The target is citrate lyase holo-[acyl-carrier protein] synthase from Proteiniclasticum. The site spans its charge-rich first helix, neighbouring loops and strands, and a helical patch of alanine and valines. The binder is a 64-residue minibinder with three helices.

Target sequence: MELLNLREERDHFEKELLEKYHGTLLTLRANFPGMDKRHEKADHAVEILLEEARGRFRPVHEERLNNAEGLQYFILLKESPAEVKQATLSLEENHPLGRLIDMDVRDEEKIWSRRDFSLPGRKCYLCDDLAVHCVRSQKHSREEVVSYFISKVDAYMKSGITQNHEK

Starting binder: MNFEEFMELIYFHESIIGDDDSDYLLELIKEFINDSIENKTLSDEKIEILERLYKFYYDRYYPR

Predicted starting complex, target first:
């Protein structure tokens, strides 16, 4: 099973980074559906949120992987995991592409989650239901999610260009 | 639901939910394993893959 092997390898890589650098690990990946996550628009979205993270924090170290799991960045930070997680939750909620990117926060003890802040589960991309309900009922097709993802990235790129010009 | 459909659901789950809702993910995997054993719908090899998947997510979210 290639994807399970890649996920196991990524987990070992994350642990190695944390053992070497000790701080907070921020991982950026696209919430892109399917067993092959390599896609130009997914890559663009990851890079956009990476630049947001670089502007918000001061990375001690960065690593990059690109395989069937897609484009992945691993950023070691001195900020506390609680501080980093709160910032990623803000980016997820407030950045136009924030929901499209999985911004995972980990330290040597654990992966920090919404439950650590007593927050409810994540809402669906496409509707007002909880994401878990949409997944369990298979409410949205892979094609619908891909189409939505691409359209959001395209709209952002066009709006960013227009917005910069009009300011 | 067959094995391939379930594996796609799990990978789809990560694409939509992210890593934050690990308990739900673990519940889905466990339920599918139990149903598959009880109804004898999957080979031992596929059950072993599902158990490896469960162990991976469990160990990742509940480290010692």
């Amino acid at each position: 099973m290639e994807l399970l092997n890649l996920r196991e390898e990524r987990d070992h890589f994350e642990k190695e980074l944390l053992e070497k650098y000790h701080g907070t690990l921020l991982t950026l990946r696209a919430n892109f559906p399917g067993m092959d996550k390599r896609h130009e628009k997914a890559d663009h979205a990851v890079e956009i949120l990476l630049e947001e993270a670089r502007g918000r924090f001061r990375p001690v170290h960065e690593e990059r992987l690109n395989n069937a799991e897609g484009l992945q960045y691993f950023i070691l930070l001195k900020e506390s995991p609680a501080e980093v997680k709160q910032a990623t939750l803000s980016l997820e909620e407030n950045h136009p592409l924030g929901r499209l990117i999985d911004m995972d926060v980990r330290d040597e003890e654990k992966i920090w989650s919404r439950r650590d802040f007593s927050l409810p589960g994540r809402k669906c991309y496409l509707c007002d239901d909880l994401a878990v309900h949409c997944v369990r009922s298979q409410k949205h097709s892979r094609e619908e999610v891909v189409s939505y993802f691409i359209s959001k990235v395209d709209a952002y790129m066009k709006s960013g260009i227009t917005q910069n010009h009009e300011k | 639901m067959n094995f391939e459909e379930f594996m796609e659901l799990i990978y789809f789950h990560e694409s939509i939910i992210g890593d934050d809702d690990s308990d739900y993910l673990l519940e889905l995997i466990k339920e599918f394993i139990n149903d598959s054993i009880e109804n004898k719908t999957l080979s031992d090899e596929k059950i072993e893959i599902l158990e490896r998947l469960y162990k991976f997510y469990y160990d990742r979210y509940y480290p010692r």

Every structure and outcome here is a computer prediction, not a measurement. Each design is built on the best so far, called the parent, and its swaps carry forward only if it does better.

Is the binder better, worse or tied with H to I at position 13, E to S at 14 and G to W at 18? H13 rests on target V135, E14 pairs with target R7 and R29, and G18 grazes the surface. Far worse, the prediction says, with no reliable placement. Lost salt bridges or a crowded loop could be responsible.

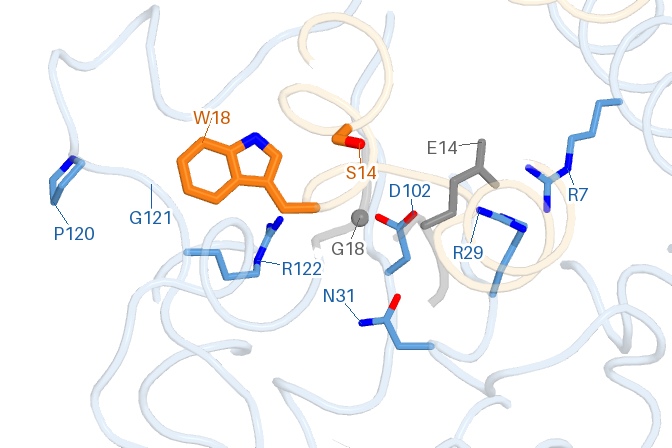
G to W at 18 and E to S at 14, overlaid on the parent's pose near target R7, R29 and R122, with old side chains gray, new ones orange and the target blue. These views use one predicted model apiece and draw its polar contacts as dashes; the description keeps to bonds found in a majority of the models.

In helix 3, F56 lies against target L4, R7, E8 and D11, and Y57 hydrogen-bonds to target R7. Would skipping F to L at position 56 and Y to I at 57 mean missing a better binder? Yes, predicted binding improves, and this becomes the parent. L56 keeps all but D11, while I57 only brushes R7. Smaller side chains may let helix 1 settle differently, as it gains some contacts and loses others.

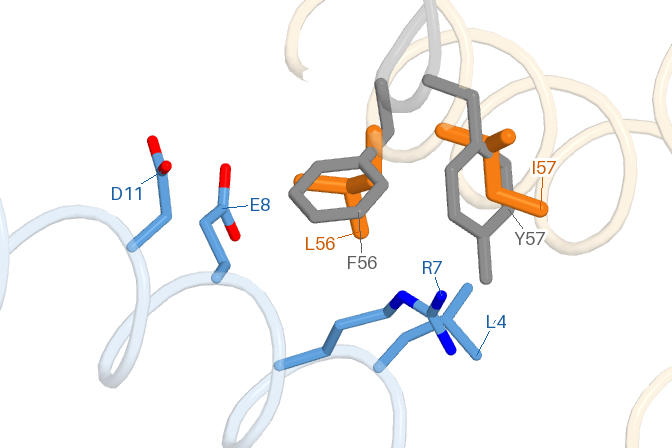
F to L at 56 and Y to I at 57, beside target L4, R7, E8 and D11.

Do L to A at position 53 and L to I at 56, both touching target L4 and R7, raise or lower affinity? They lower predicted affinity. I56 keeps its partners but A53 no longer reaches R7, so thinner packing is a possible cause.

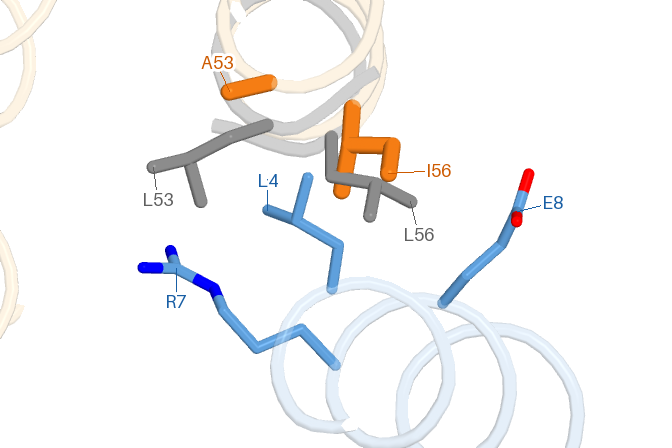
L to A at 53 and L to I at 56, beside target L4, R7 and E8.

Binder M7 touches target M35, S15 skims the loop around target P33, and R60 forms salt bridges with target D11, E14 and D104. What comes of M to F at position 7, S to L at 15 and R to W at 60? A large drop in predicted binding. All three find packing partners, but tryptophan cannot replace the salt bridges, which may outweigh that packing.

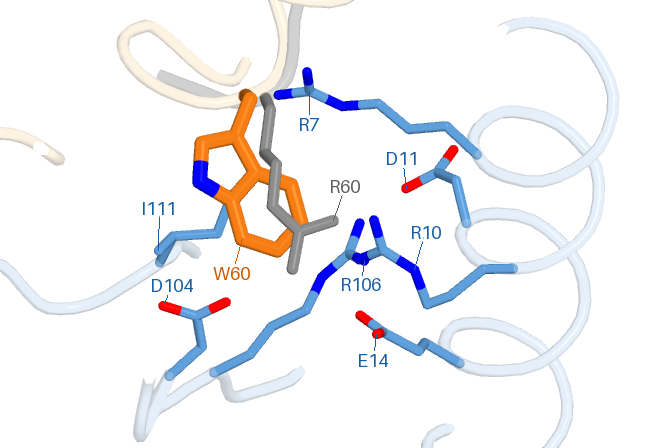
R to W at 60, among target D11, E14, D104 and I111.

Y24 leans on target V135 and R136, R52 meets target L4, N5 and E8, and R60 holds the acidic cluster. Are Y to R at position 24, R to L at 52 and R to V at 60 likely to make the binder stickier? No, it is predicted to be far less sticky. No dependable pose emerges, though losing the arginines' salt bridges is a plausible cause.

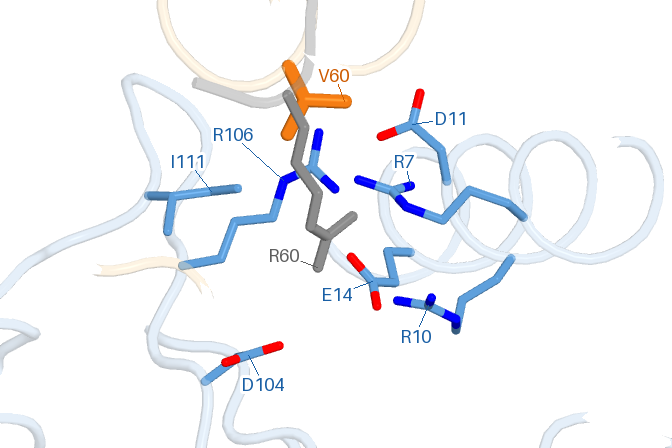
R to V at 60, near target D11, E14 and D104.

S15, G18 and D21 make only glancing contact. Is binding tighter or looser with S to P at position 15, G to A at 18 and D to L at 21? Much looser, as modelled. P15 meets target N31, F32 and P33, and A18 meets target R122, so the contacts explain little. Proline in a helix, or a loop without its glycine, may strain the backbone.

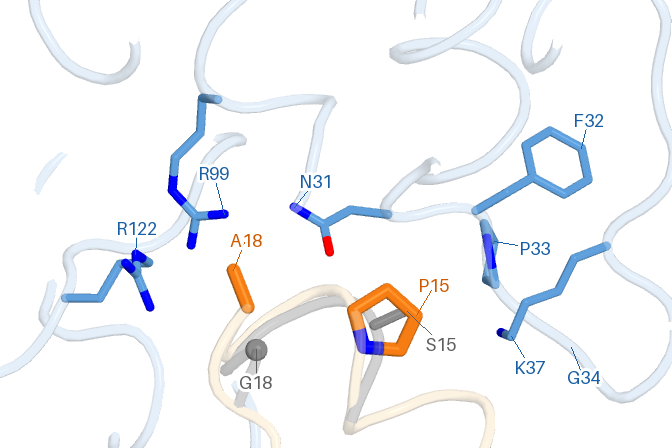
S to P at 15 and G to A at 18, near target N31, F32, P33 and R122.

I17 ends helix 1 against target V132 and V135. Does I to D at position 17 come out better, worse or level? Worse, by prediction. The backbone hydrogen bond to target R122 survives, but the V135 contact goes. A charged carboxylate probably suits this greasy patch poorly.

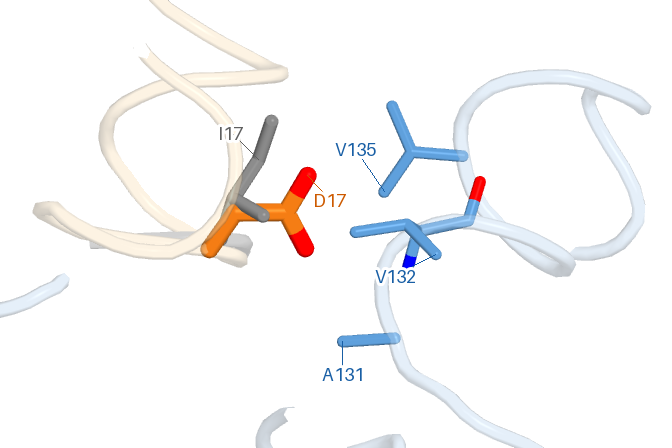
I to D at 17, beside target A131, V132 and V135.

Binder E14 pairs with target R7, and G18 hardly reaches target R122. Would passing over E to Q at position 14 and G to E at 18 cost us a better binder? No, predicted binding declines. Q14 offers R7 only a hydrogen bond. E18 gains salt bridges to target R99 and R122, but nearby target E92 and D102 may repel it.

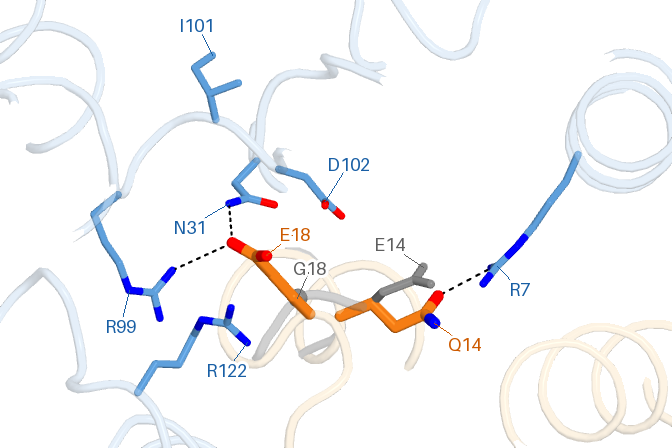
E to Q at 14 and G to E at 18, near target R7, R99, D102 and R122.

L53 sits against target L4 and R7. Does L to F at position 53 enhance affinity, reduce it or leave it alone? It enhances predicted affinity, giving a new parent. F53 touches just L4. The contacts don't explain the gain, though a broad ring may cover that leucine better.

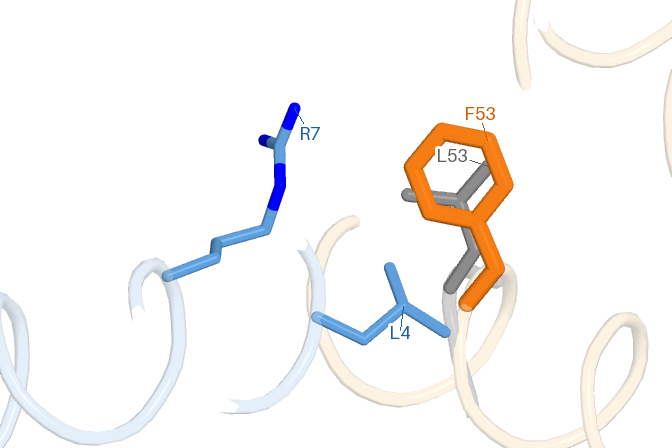
L to F at 53, beside target L4 and R7.

Binder E14 and D19 pair with target R7 and R122 respectively, while I16 nestles against target A131 and V135. What follows from E to M at position 14, I to T at 16 and D to A at 19? A steep fall in computed binding. Both salt bridges and the isoleucine's packing vanish, and any of these losses could matter.

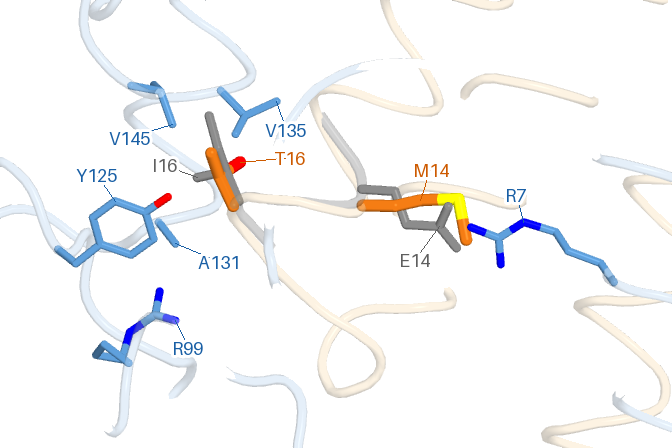
I to T at 16 and E to M at 14, near target R7, A131 and V135.

M7 rests on target M35. Will M to L at position 7 make the binder stickier? No, predicted binding is about the same. Leucine keeps the contact, suggesting either nonpolar chain serves, and the parent stays.

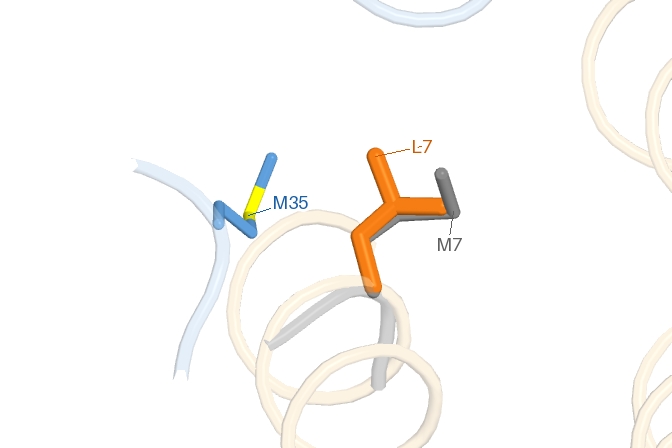
M to L at 7, beside target M35.

I17 covers target A131, V132 and V135, while P63 grazes target E109. Do I to M at position 17 and P to K at 63 tighten or loosen binding? Neither, as predicted affinity roughly matches the parent's. M17 covers the same patch, probably because it too is hydrophobic, and K63 finds no lasting partner.

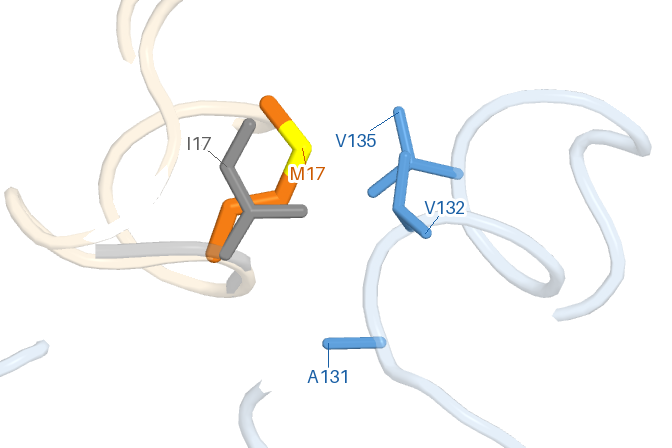
I to M at 17, against target A131, V132 and V135.

Y11 lies across target L3, G34 and M35, and D19 pairs with target R122. Is Y to I at position 11 with D to Y at 19 a win, a loss or a tie? A predicted loss. I11 misses G34, and Y19 trades the salt bridge for a hydrogen bond to target R7. Either could weaken the fit.

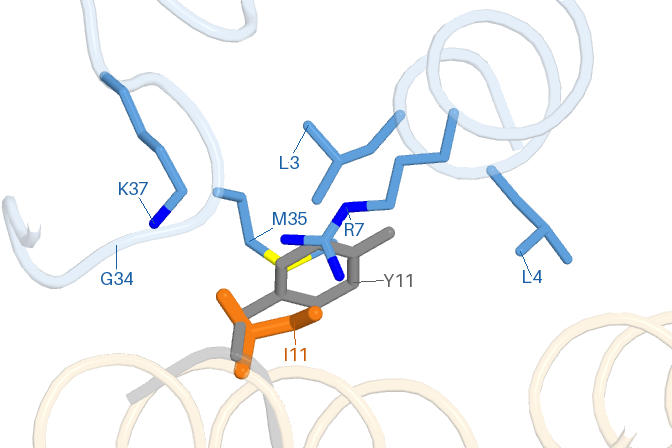
Y to I at 11, near target L3, G34 and M35.

Binder E8 touches target M35 and pairs with target R142, while I49 touches target M1. Would we miss an improvement by leaving out E to R at position 8 and I to E at 49? No, expected binding is about equal. R8 loses the salt bridge, but E49 hydrogen-bonds to M1's backbone and binder E27 pairs with target R136, perhaps compensating.

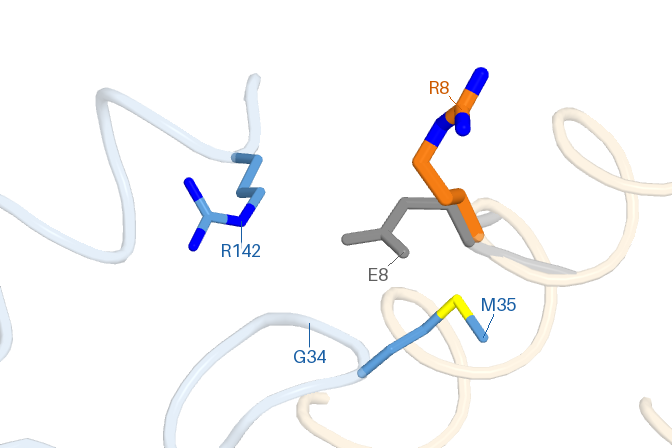
E to R at 8, near target M35 and R142.

F53 covers target L4, and R60 faces the target's acidic cluster. How do F to D at position 53 and R to L at 60 affect affinity? They sharply reduce it in the prediction, leaving no convincing pose. A charge against leucine and a greasy chain among acids both look mismatched.

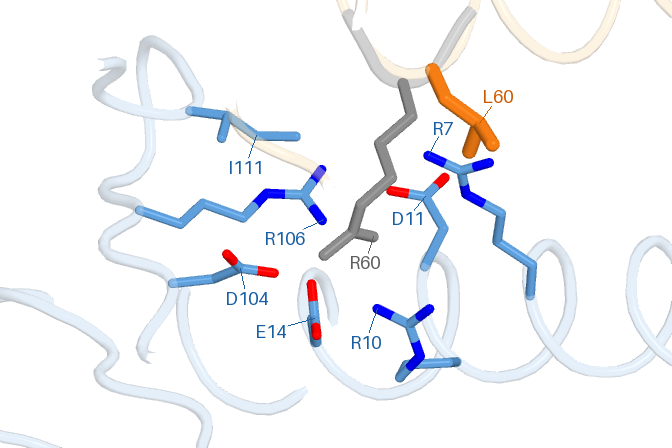
R to L at 60, near target D11, E14 and D104.

L56 fits against target L4, R7 and E8. What is the result of L to K at position 56? A large reduction in predicted binding. Lysine keeps only E8, and binder R52 loses target L4 and N5. Despite the charges nearby, this spot appears to need nonpolar packing.

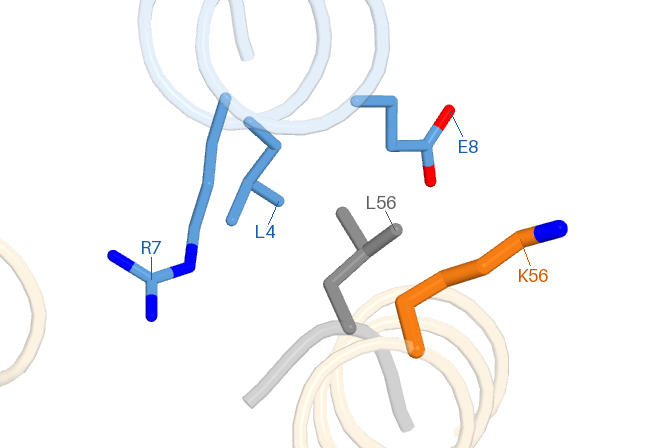
L to K at 56, beside target L4, R7 and E8.

F12 sits among target P33, S141, R142 and V145, binder E14 pairs with target R7, and D21 touches target V132. Should F to Y at position 12, E to N at 14 and D to Q at 21 add stickiness? No, modelled binding is far weaker. Y12 and Q21 gain hydrogen bonds to the target's backbone, but N14 scarcely reaches R7. The missing salt bridge may contribute.

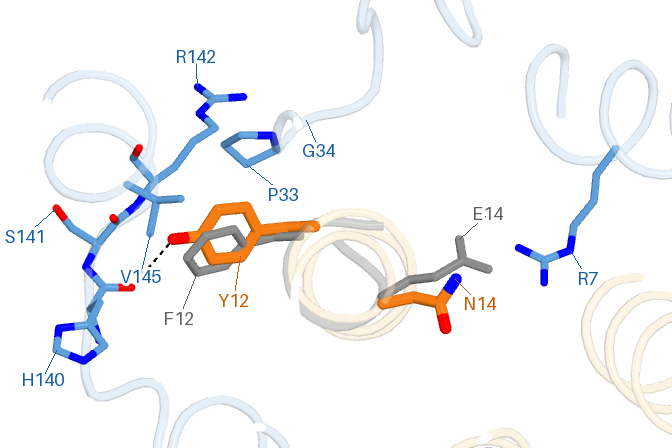
F to Y at 12 and E to N at 14, near target R7, P33, H140 and R142.

H13 touches target V135, D23 pairs with target R115, and R52 meets target L4, N5 and E8. Is the binder tighter or looser with H to I at position 13, D to E at 23 and R to F at 52? Tighter, by prediction, and all three are kept. I13 stays on V135, E23 loses the salt bridge, and F52 spreads over target M1, L4 and E8. Better hydrophobic coverage may be the reason, though no swap is tested alone.

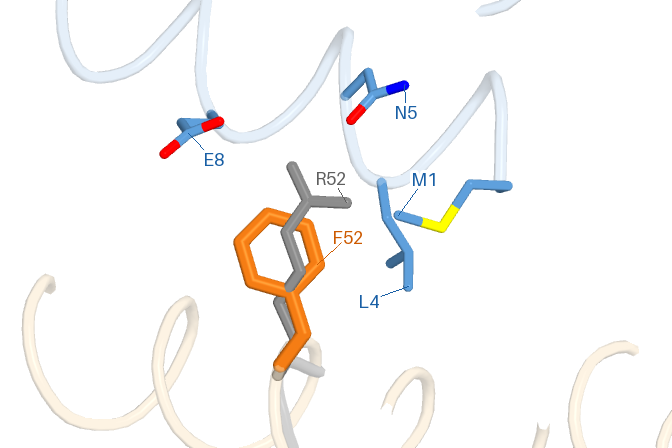
R to F at 52, beside target M1, L4, N5 and E8.

That design is the best overall, with a confidently modelled interface and far better predicted binding than the start. It carries I13, E23, F52, F53, L56 and I57.

Final binder: MNFEEFMELIYFIESIIGDDDSEYLLELIKEFINDSIENKTLSDEKIEILEFFYKLIYDRYYPR

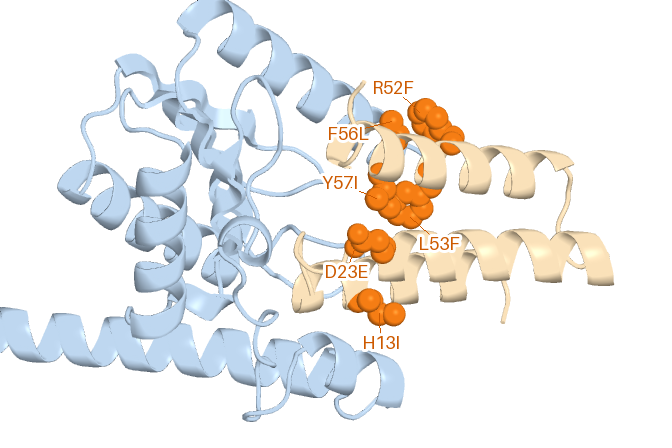
The final complex, with the target pale blue, the binder pale orange and side chains changed from the start as orange spheres.

For this target, the predictions favor two hydrophobic surfaces. Binder F52, F53 and L56 gather around target L4, while I13, I16 and I17 cover the patch around target V135, with Y24 alongside. The best design also retains aromatic Y11 and F12 against the loop spanning target P33 to M35, and there seems to be room for leucine at 7 or methionine at 17.

They also favor two charged anchors: glutamate at binder position 14 for target R7, and arginine at 60 for target D11, E14 and D104. Every design replacing either fares worse, although always alongside other swaps. The same caveat applies to keeping small residues at 15 and 18. The clearest thing to avoid is charge in the hydrophobic contacts, since aspartate at 17 or lysine at 56 alone weakens predicted binding.